# Tuning a minibinder against RsfS

The starting design is a helical minibinder of 94 residues that lies across strands, loops and a helical stretch of the bacterial ribosomal silencing factor RsfS. All structures and binding effects here are model predictions, and experiments might show something different.

Target sequence: MSLSAEEKAHLSTEAALDKKASHVVLLDVRRTSSFTDYFLICSGSSDRQVQTIADAIDESLGKRGIAALGVEGYQEARWVLMDYGDLVIHIFQEETRRYYDLERLWGSAAQLPTPQGSPVQP

Starting binder: LLEELKAINVEDLSPEERREFIELVIDALDEIRENRDAEGLRVVHDRLLEFLEAQGDTEKAEALRKFEVFIDGGDFRMAWHQIASVADVVLNQL

Co-folded model of the target and the binder:
């Protein structure tokens, strides 16, 4: 029941979109990070929706036998981190996302296509 | 790794010494994660912040200051991943 990091990222993206996550961004950091391969960054409109997105990702990967190494921020649900090792998932409310602005920090990382995101350009 | 990191003077580092400093930070972060060493994580955070300030990188220094709330709150994974991200980005620019 092993999936590649990219497969986990796509399943997680699908689960997030099924729960109406917005601004879904997938970053390929294999060339720029010593610690992980992909970031999935997305938003929910409320505490409840952020938790629902997290639950959907946990369930989707859990059906494939994949459990997070750790989850933080779930109760407050302004920023939830789900750590799968080779994939790290960030689920924000928009105000918190703008404040921390992780995408600016990783501005040179390759963005992979998502149904709502821009495709990676050559 | 932490004792060596504590001893380095981050003022006036050569380009080679800057890279060596960041590589040491990254190695320490690996060990800190394995041991869930919250005290070590604070040391690394503070040393990386001092390095960024010495380099004049105010944007990354400000980002690192924002992450202090996670260290203070005991949110180890949140703090670790964000500090590690800053270290990764700094290394890529050297």
């Amino acid at each position: 029941m092993s999936l590649s990091a990219e497969e986990k990222a796509h399943l997680s993206t699908e689960a997030a979109l099924d729960k109406k996550a917005s601004h879904v961004v997938l970053l390929d950091v294999r060339r720029t990070s010593s610690f992980t391969d992909y970031f999935l960054i997305c938003s929910g409109s409320s505490d409840r929706q952020v938790q629902t997105i997290a639950d959907a990702i946990d369930e989707s990967l859990g059906k494939r036998g994949i459990a997070a190494l750790g989850v933080e921020g779930y109760q407050e649900a302004r920023w939830v981190l789900m750590d799968y090792g080779d994939l790290v998932i960030h689920i924000f409310q928009e105000e918190t996302r703008r404040y921390y602005d992780l995408e600016r920090l990783w501005g040179s990382a390759a963005q992979l296509p998502t149904p709502q995101g821009s495709p990676v350009q050559p | 790794l932490l004792e060596e990191l504590k001893a380095i003077n981050v003022e006036d580092l050569s380009p080679e010494e800057r890279r060596e400093f960041i590589e040491l930070v990254i190695d320490a972060l690996d060990e800190i994660r394995e041991n869930r060493d919250a005290e070590g994580l604070r040391v690394v955070h503070d040393r990386l912040l001092e390095f960024l300030e010495a380099q004049g990188d105010t944007e990354k220094a400000e980002a690192l200051r924002k992450f202090e709330v996670f260290i203070d709150g005991g949110d180890f994974r949140m703090a670790w991943h964000q500090i590690a991200s800053v270290a990764d980005v700094v290394l890529n620019q050297l």

The binder's Ile26, Leu29, Trp80 and Ala84 surround Phe35 on a target loop. Binder helix 4 meets the target's Tyr99, Tyr100 and Arg104. Along helix 5, Arg77 and His81 engage target Asp83, Met78 lies against the target's strands, and Asp88 hydrogen-bonds to target Ser33 and Ser34.

Each step mutates the current lead, the best binder so far.

## D30N, E59K and Q82R

What does extra positive charge do? Predicted binding is greatly reduced. In helix 4, Lys59 loses the salt bridge to target Arg104. In helix 5, Gln82 touched target Trp79, whereas Arg82 reaches target Leu102 and the Tyr100 backbone. Asn30 moves against target Phe35. A charge at 82 may suit its hydrophobic surroundings poorly, though no mutation is isolated.

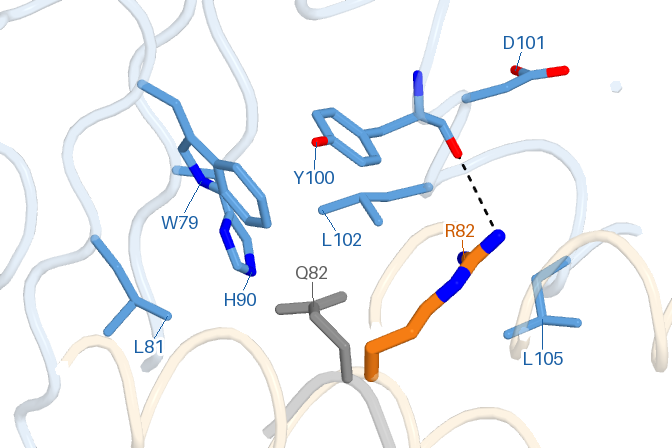
Q82R, with the old side chain gray, the new one orange, and target residues including Trp79, Tyr100 and Leu102 blue. Here and below, any dashes link polar atoms that lie close in one sampled model; the text goes by what most predictions agree on, which may be fewer bonds.

## K66E and D75Y

How does a charge reversal fare alongside a loop tyrosine? The pair is predicted to be harmful. Lys66 in helix 4 lay along target Tyr99 and Tyr100 and bonded to the Tyr99 backbone, while Glu66 only grazes them. Tyr75 removes a like charge near target Glu72, apparently too little compensation.

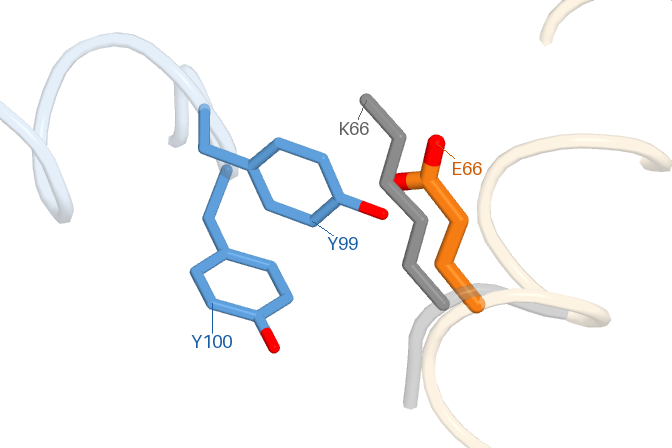
K66E beside target Tyr99 and Tyr100.

## K66F, M78L and V89N

What follows from these mutations in helices 4 and 5? Predicted binding is sharply reduced. Phe66 keeps the target tyrosines but loses the backbone hydrogen bond, and Leu78 preserves methionine's contacts. Asn89 bonds to the backbone of target Leu105 but leaves Trp106, which valine touched. The losses at 66 and 89 seem the likelier causes.

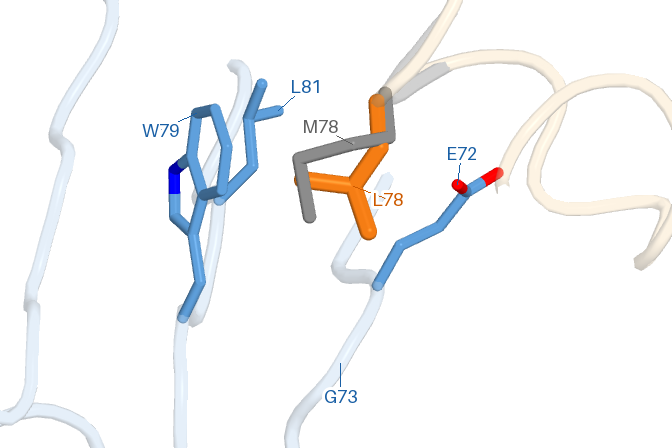
M78L among target Glu72, Trp79 and Leu81.

## W80F and H81Y

What if neighboring rings in helix 5 change? Predicted binding is improved, and this becomes the current lead. Phe80 takes over tryptophan's contact with target Phe35. Tyr81 keeps histidine's hydrogen bond to target Asp83 and touches target Val88 instead of Leu81. The rings may fit better, but neither can take sole credit.

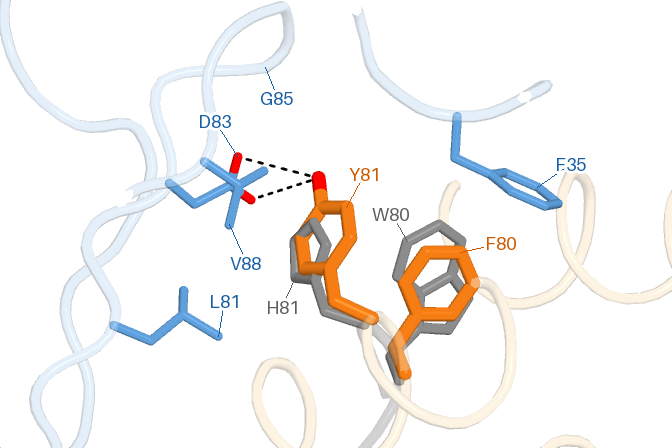
H81Y and W80F near target Phe35, Asp83 and Val88.

## Y81F and D88P

How does helix 5 respond to phenylalanine and proline? This step is predicted to be very harmful. Phe81 lacks the hydroxyl that bonded to target Asp83. Pro88 touches target Thr32 but gives up aspartate's hydrogen bonds to target Ser33 and Ser34. Proline may also distort the helix.

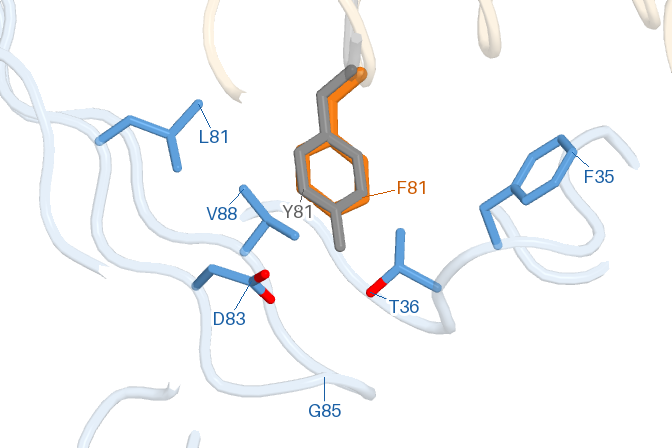
Y81F facing target Asp83 and Val88.

## L29V, R33K and Y81A

What do smaller side chains do in helices 2 and 5? They leave predicted binding much reduced. Val29 no longer reaches target Phe35, and Lys33 retains only a bond to its backbone. Ala81 touches that residue but abandons target Asp83 and Val88. The interface is probably underfilled.

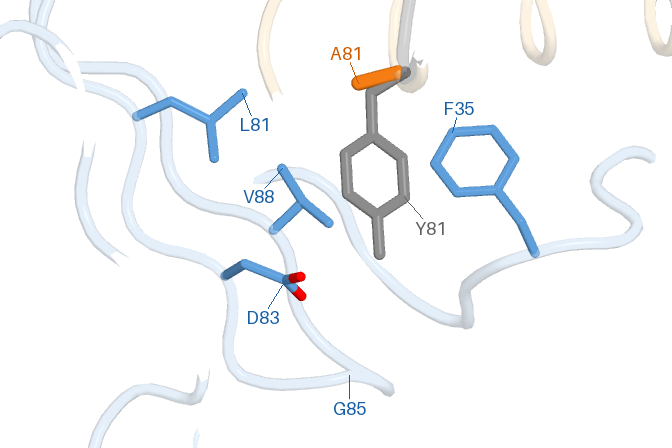
Y81A with target Phe35, Asp83 and Val88.

## D30K and F70L

What comes of lysine in helix 2 and leucine in helix 4? Together they are predicted to be helpful, and both join the current lead. Asp30 only brushed target Phe35, whereas Lys30 rests against it, plausibly through its longer hydrocarbon stem. Leu70 keeps phenylalanine's contacts with target Trp79 and Tyr100, so a ring seems unnecessary there.

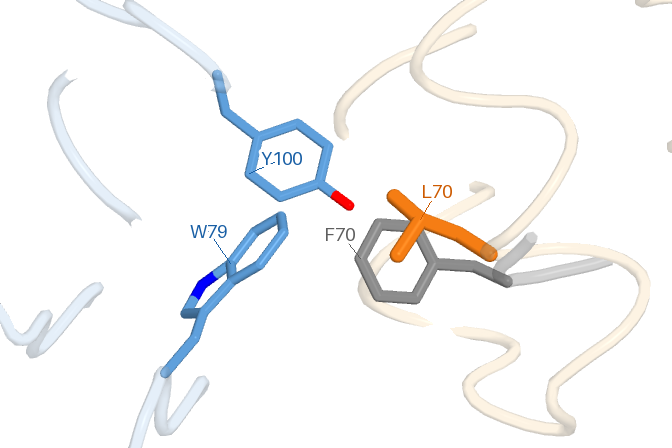
F70L beside target Trp79 and Tyr100.

## R77T and D88E

What if helix 5 gets a shorter side chain at 77 and a longer one at 88? Predicted binding is strongly reduced. Thr77 bonds to target Glu72 but loses arginine's salt bridge to target Asp83 and its bond to the Leu69 backbone. Glu88 still bonds to the target's loop serines but leaves Trp106. Either change could be responsible.

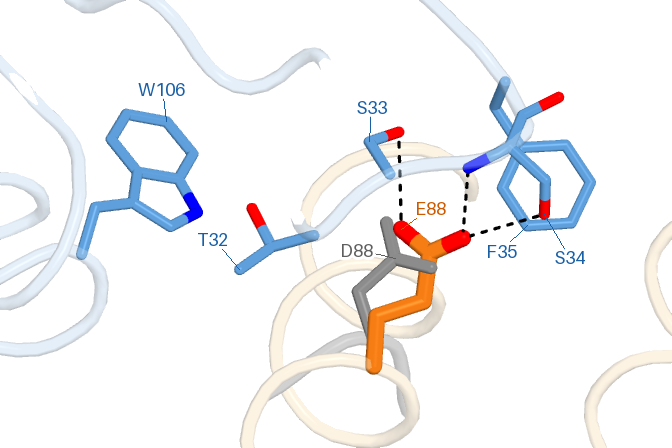
D88E near target Ser33, Ser34 and Trp106.

## R77T and A84V

Does the same threonine behave differently with another partner? Again, predicted binding is greatly reduced. Val84 touches target Phe35 as alanine did, while Thr77 once more forfeits the bonds to target Asp83 and Leu69. The repetition suggests that arginine's reach and charge matter, although valine could add crowding.

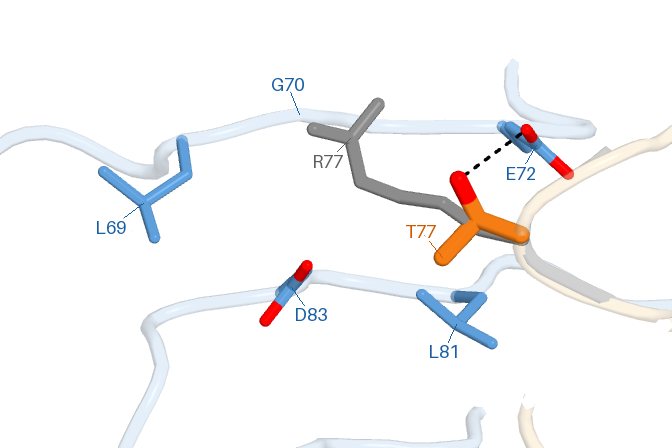
R77T with target Leu69, Glu72 and Asp83.

## K30R and K66R

Can arginine stand in for these lysines? Predicted binding is essentially unchanged, so the current lead stays. Arg66 reproduces lysine's contact and backbone bond with target Tyr99, as suits another long hydrogen-bond donor. Arg30 only skims target Phe35, at no evident cost.

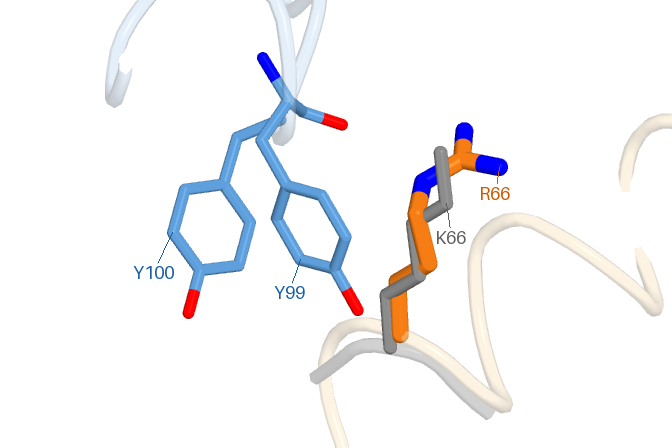
K66R next to target Tyr99 and Tyr100.

## L70V, Y81I and D88N

How do branched side chains and an amide fare? They are predicted to be very harmful. Val70 retreats from target Trp79 and Tyr100. Ile81 trades target Asp83 and Val88 for Phe39. Asn88 still bonds to target Ser34 but loses the Ser33 bond and contact with Phe35 and Trp106. The damage may be spread across all three sites.

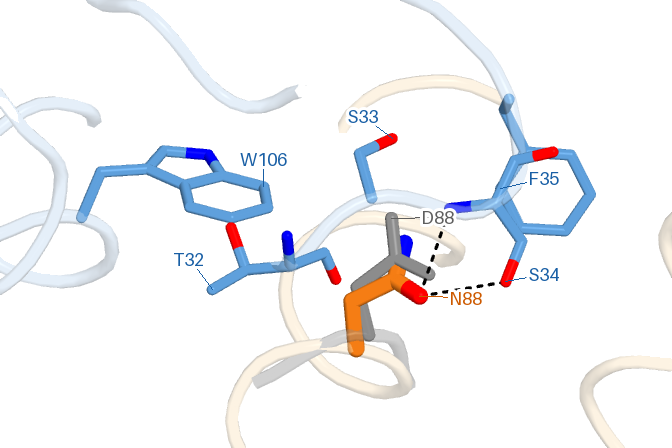
D88N beside target Thr32, Ser33 and Ser34.

## E59N and M78I

What happens when helix 4 loses an acid and helix 5 gains an isoleucine? The pair is predicted to be harmless, but is not kept. Asn59 drops the salt bridge to target Arg104, suggesting that it contributes little. Ile78 maintains methionine's contacts with target Glu72, Trp79 and Leu81.

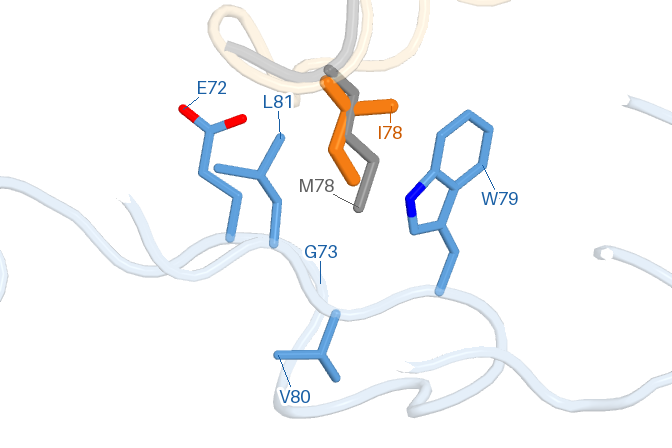
M78I against target Glu72, Trp79 and Leu81.

## K30L, R77K and F80Y

What does leucine at 30 do alongside two conservative swaps? Predicted binding is reduced. Leu30 and Tyr80 both stay against target Phe35. Lys77 preserves the salt bridge to target Asp83 but loses the bond to the Leu69 backbone. Arginine's broader charged group may span those partners better, though the other mutations could contribute.

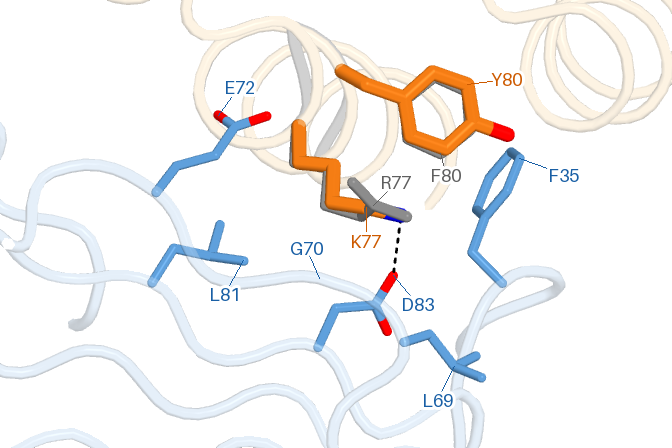
R77K and F80Y near target Phe35, Leu69 and Asp83.

## M78I and Y81H

What if histidine returns to 81, now with isoleucine at 78? Predicted binding is about unchanged, and the current lead stands. Ile78 again matches methionine's contacts. His81 touches target Leu81 and Val88 without bonding to Asp83, so that hydrogen bond appears dispensable here.

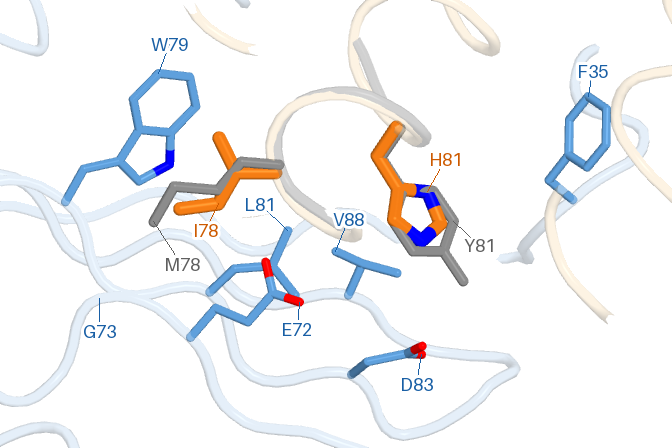
M78I and Y81H with target Trp79, Leu81, Asp83 and Val88.

## D75F, M78K and Q82M

How does redistributing charge over helix 5 and the preceding loop work out? Predicted binding is improved, and all three mutations enter the current lead. Phe75 removes an acid near target Glu72 while scarcely touching it. Lys78 keeps methionine's contacts and adds a hydrogen bond to the backbone of target Trp79. Met82 adds target Tyr100 to glutamine's contacts with Trp79 and Leu102. Better charge matching and hydrophobic coverage may both help.

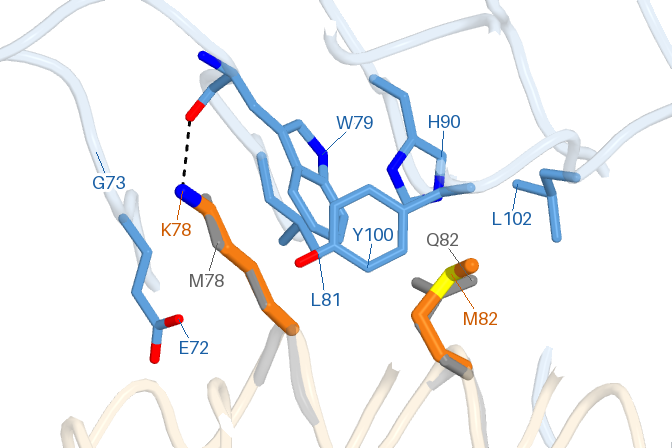
M78K and Q82M among target Glu72, Trp79, Tyr100 and Leu102.

## I26Y and D88I

What do tyrosine in helix 2 and isoleucine in helix 5 bring? This step is predicted to be harmful. Tyr26 meets target Phe35 as isoleucine did. Ile88 stays against the target loop and Trp106, but its nonpolar side chain cannot bond to target Ser33 or Ser34, which is the likelier cost.

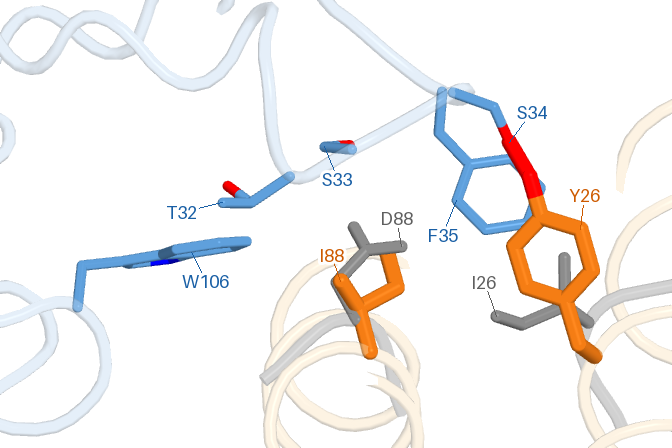
D88I and I26Y around target Ser33, Ser34 and Phe35.

## M82F, S85I and D88H

What does added bulk along helix 5 do? Predicted binding is sharply reduced. Phe82 leaves target Trp79 and Tyr100 and reaches Leu105. Ile85 touches more of the target but loses serine's hydrogen bond to target Trp106. His88 bonds to target Ser34 but no longer to Ser33. Binder Val86 and Val89 also lose target Leu105, suggesting that the helix is displaced.

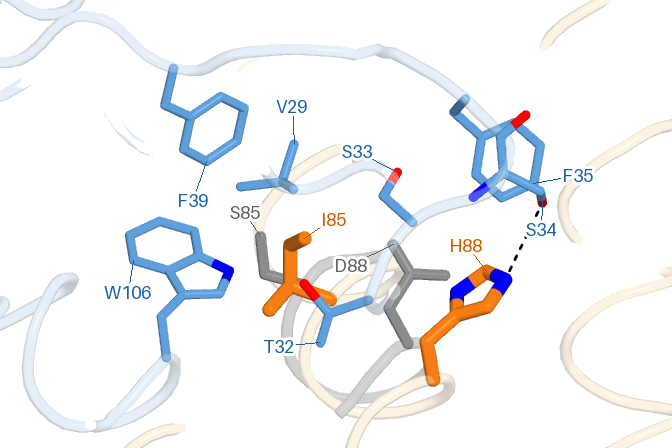
D88H and S85I near target Ser33, Phe39 and Trp106.

## What RsfS wants from a binder

The best design carries D30K, F70L, D75F, M78K, W80F, H81Y and Q82M. Its predicted binding is greatly improved over the start, and its interface is modelled with confidence.

Final binder: LLEELKAINVEDLSPEERREFIELVIDALKEIRENRDAEGLRVVHDRLLEFLEAQGDTEKAEALRKFEVLIDGGFFRKAFYMIASVADVVLNQL

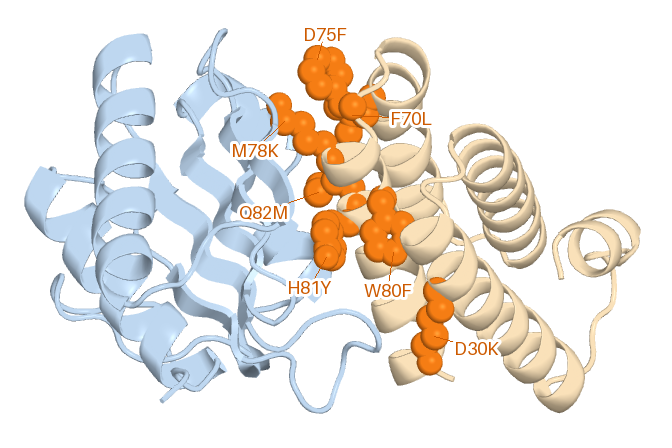
The final complex, with the target pale blue, the binder pale orange, and side chains that differ from the start as orange spheres.

Because mutations come in groups, preferences at single positions are inferences. The predictions favor a hydrophobic collar around target Phe35, formed by binder Ile26, Leu29, Phe80 and Ala84 with help from Lys30 and Arg33. Facing target Asp83, they favor arginine at 77 and a polar ring, tyrosine or histidine, at 81. Aspartate at 88 suits the target's loop serines, and every step replacing it has reduced predicted binding.

Binder Leu70 and Met82 cover target Trp79 and Tyr100, while lysine or arginine at 66 reaches the backbone of target Tyr99. Position 78 accepts methionine, isoleucine or lysine, and the salt bridge at 59 appears optional. The predictions argue against acids at 66 or 75, shrinking the residues around target Phe35, and putting proline or several bulkier side chains on the face of helix 5 that meets the target.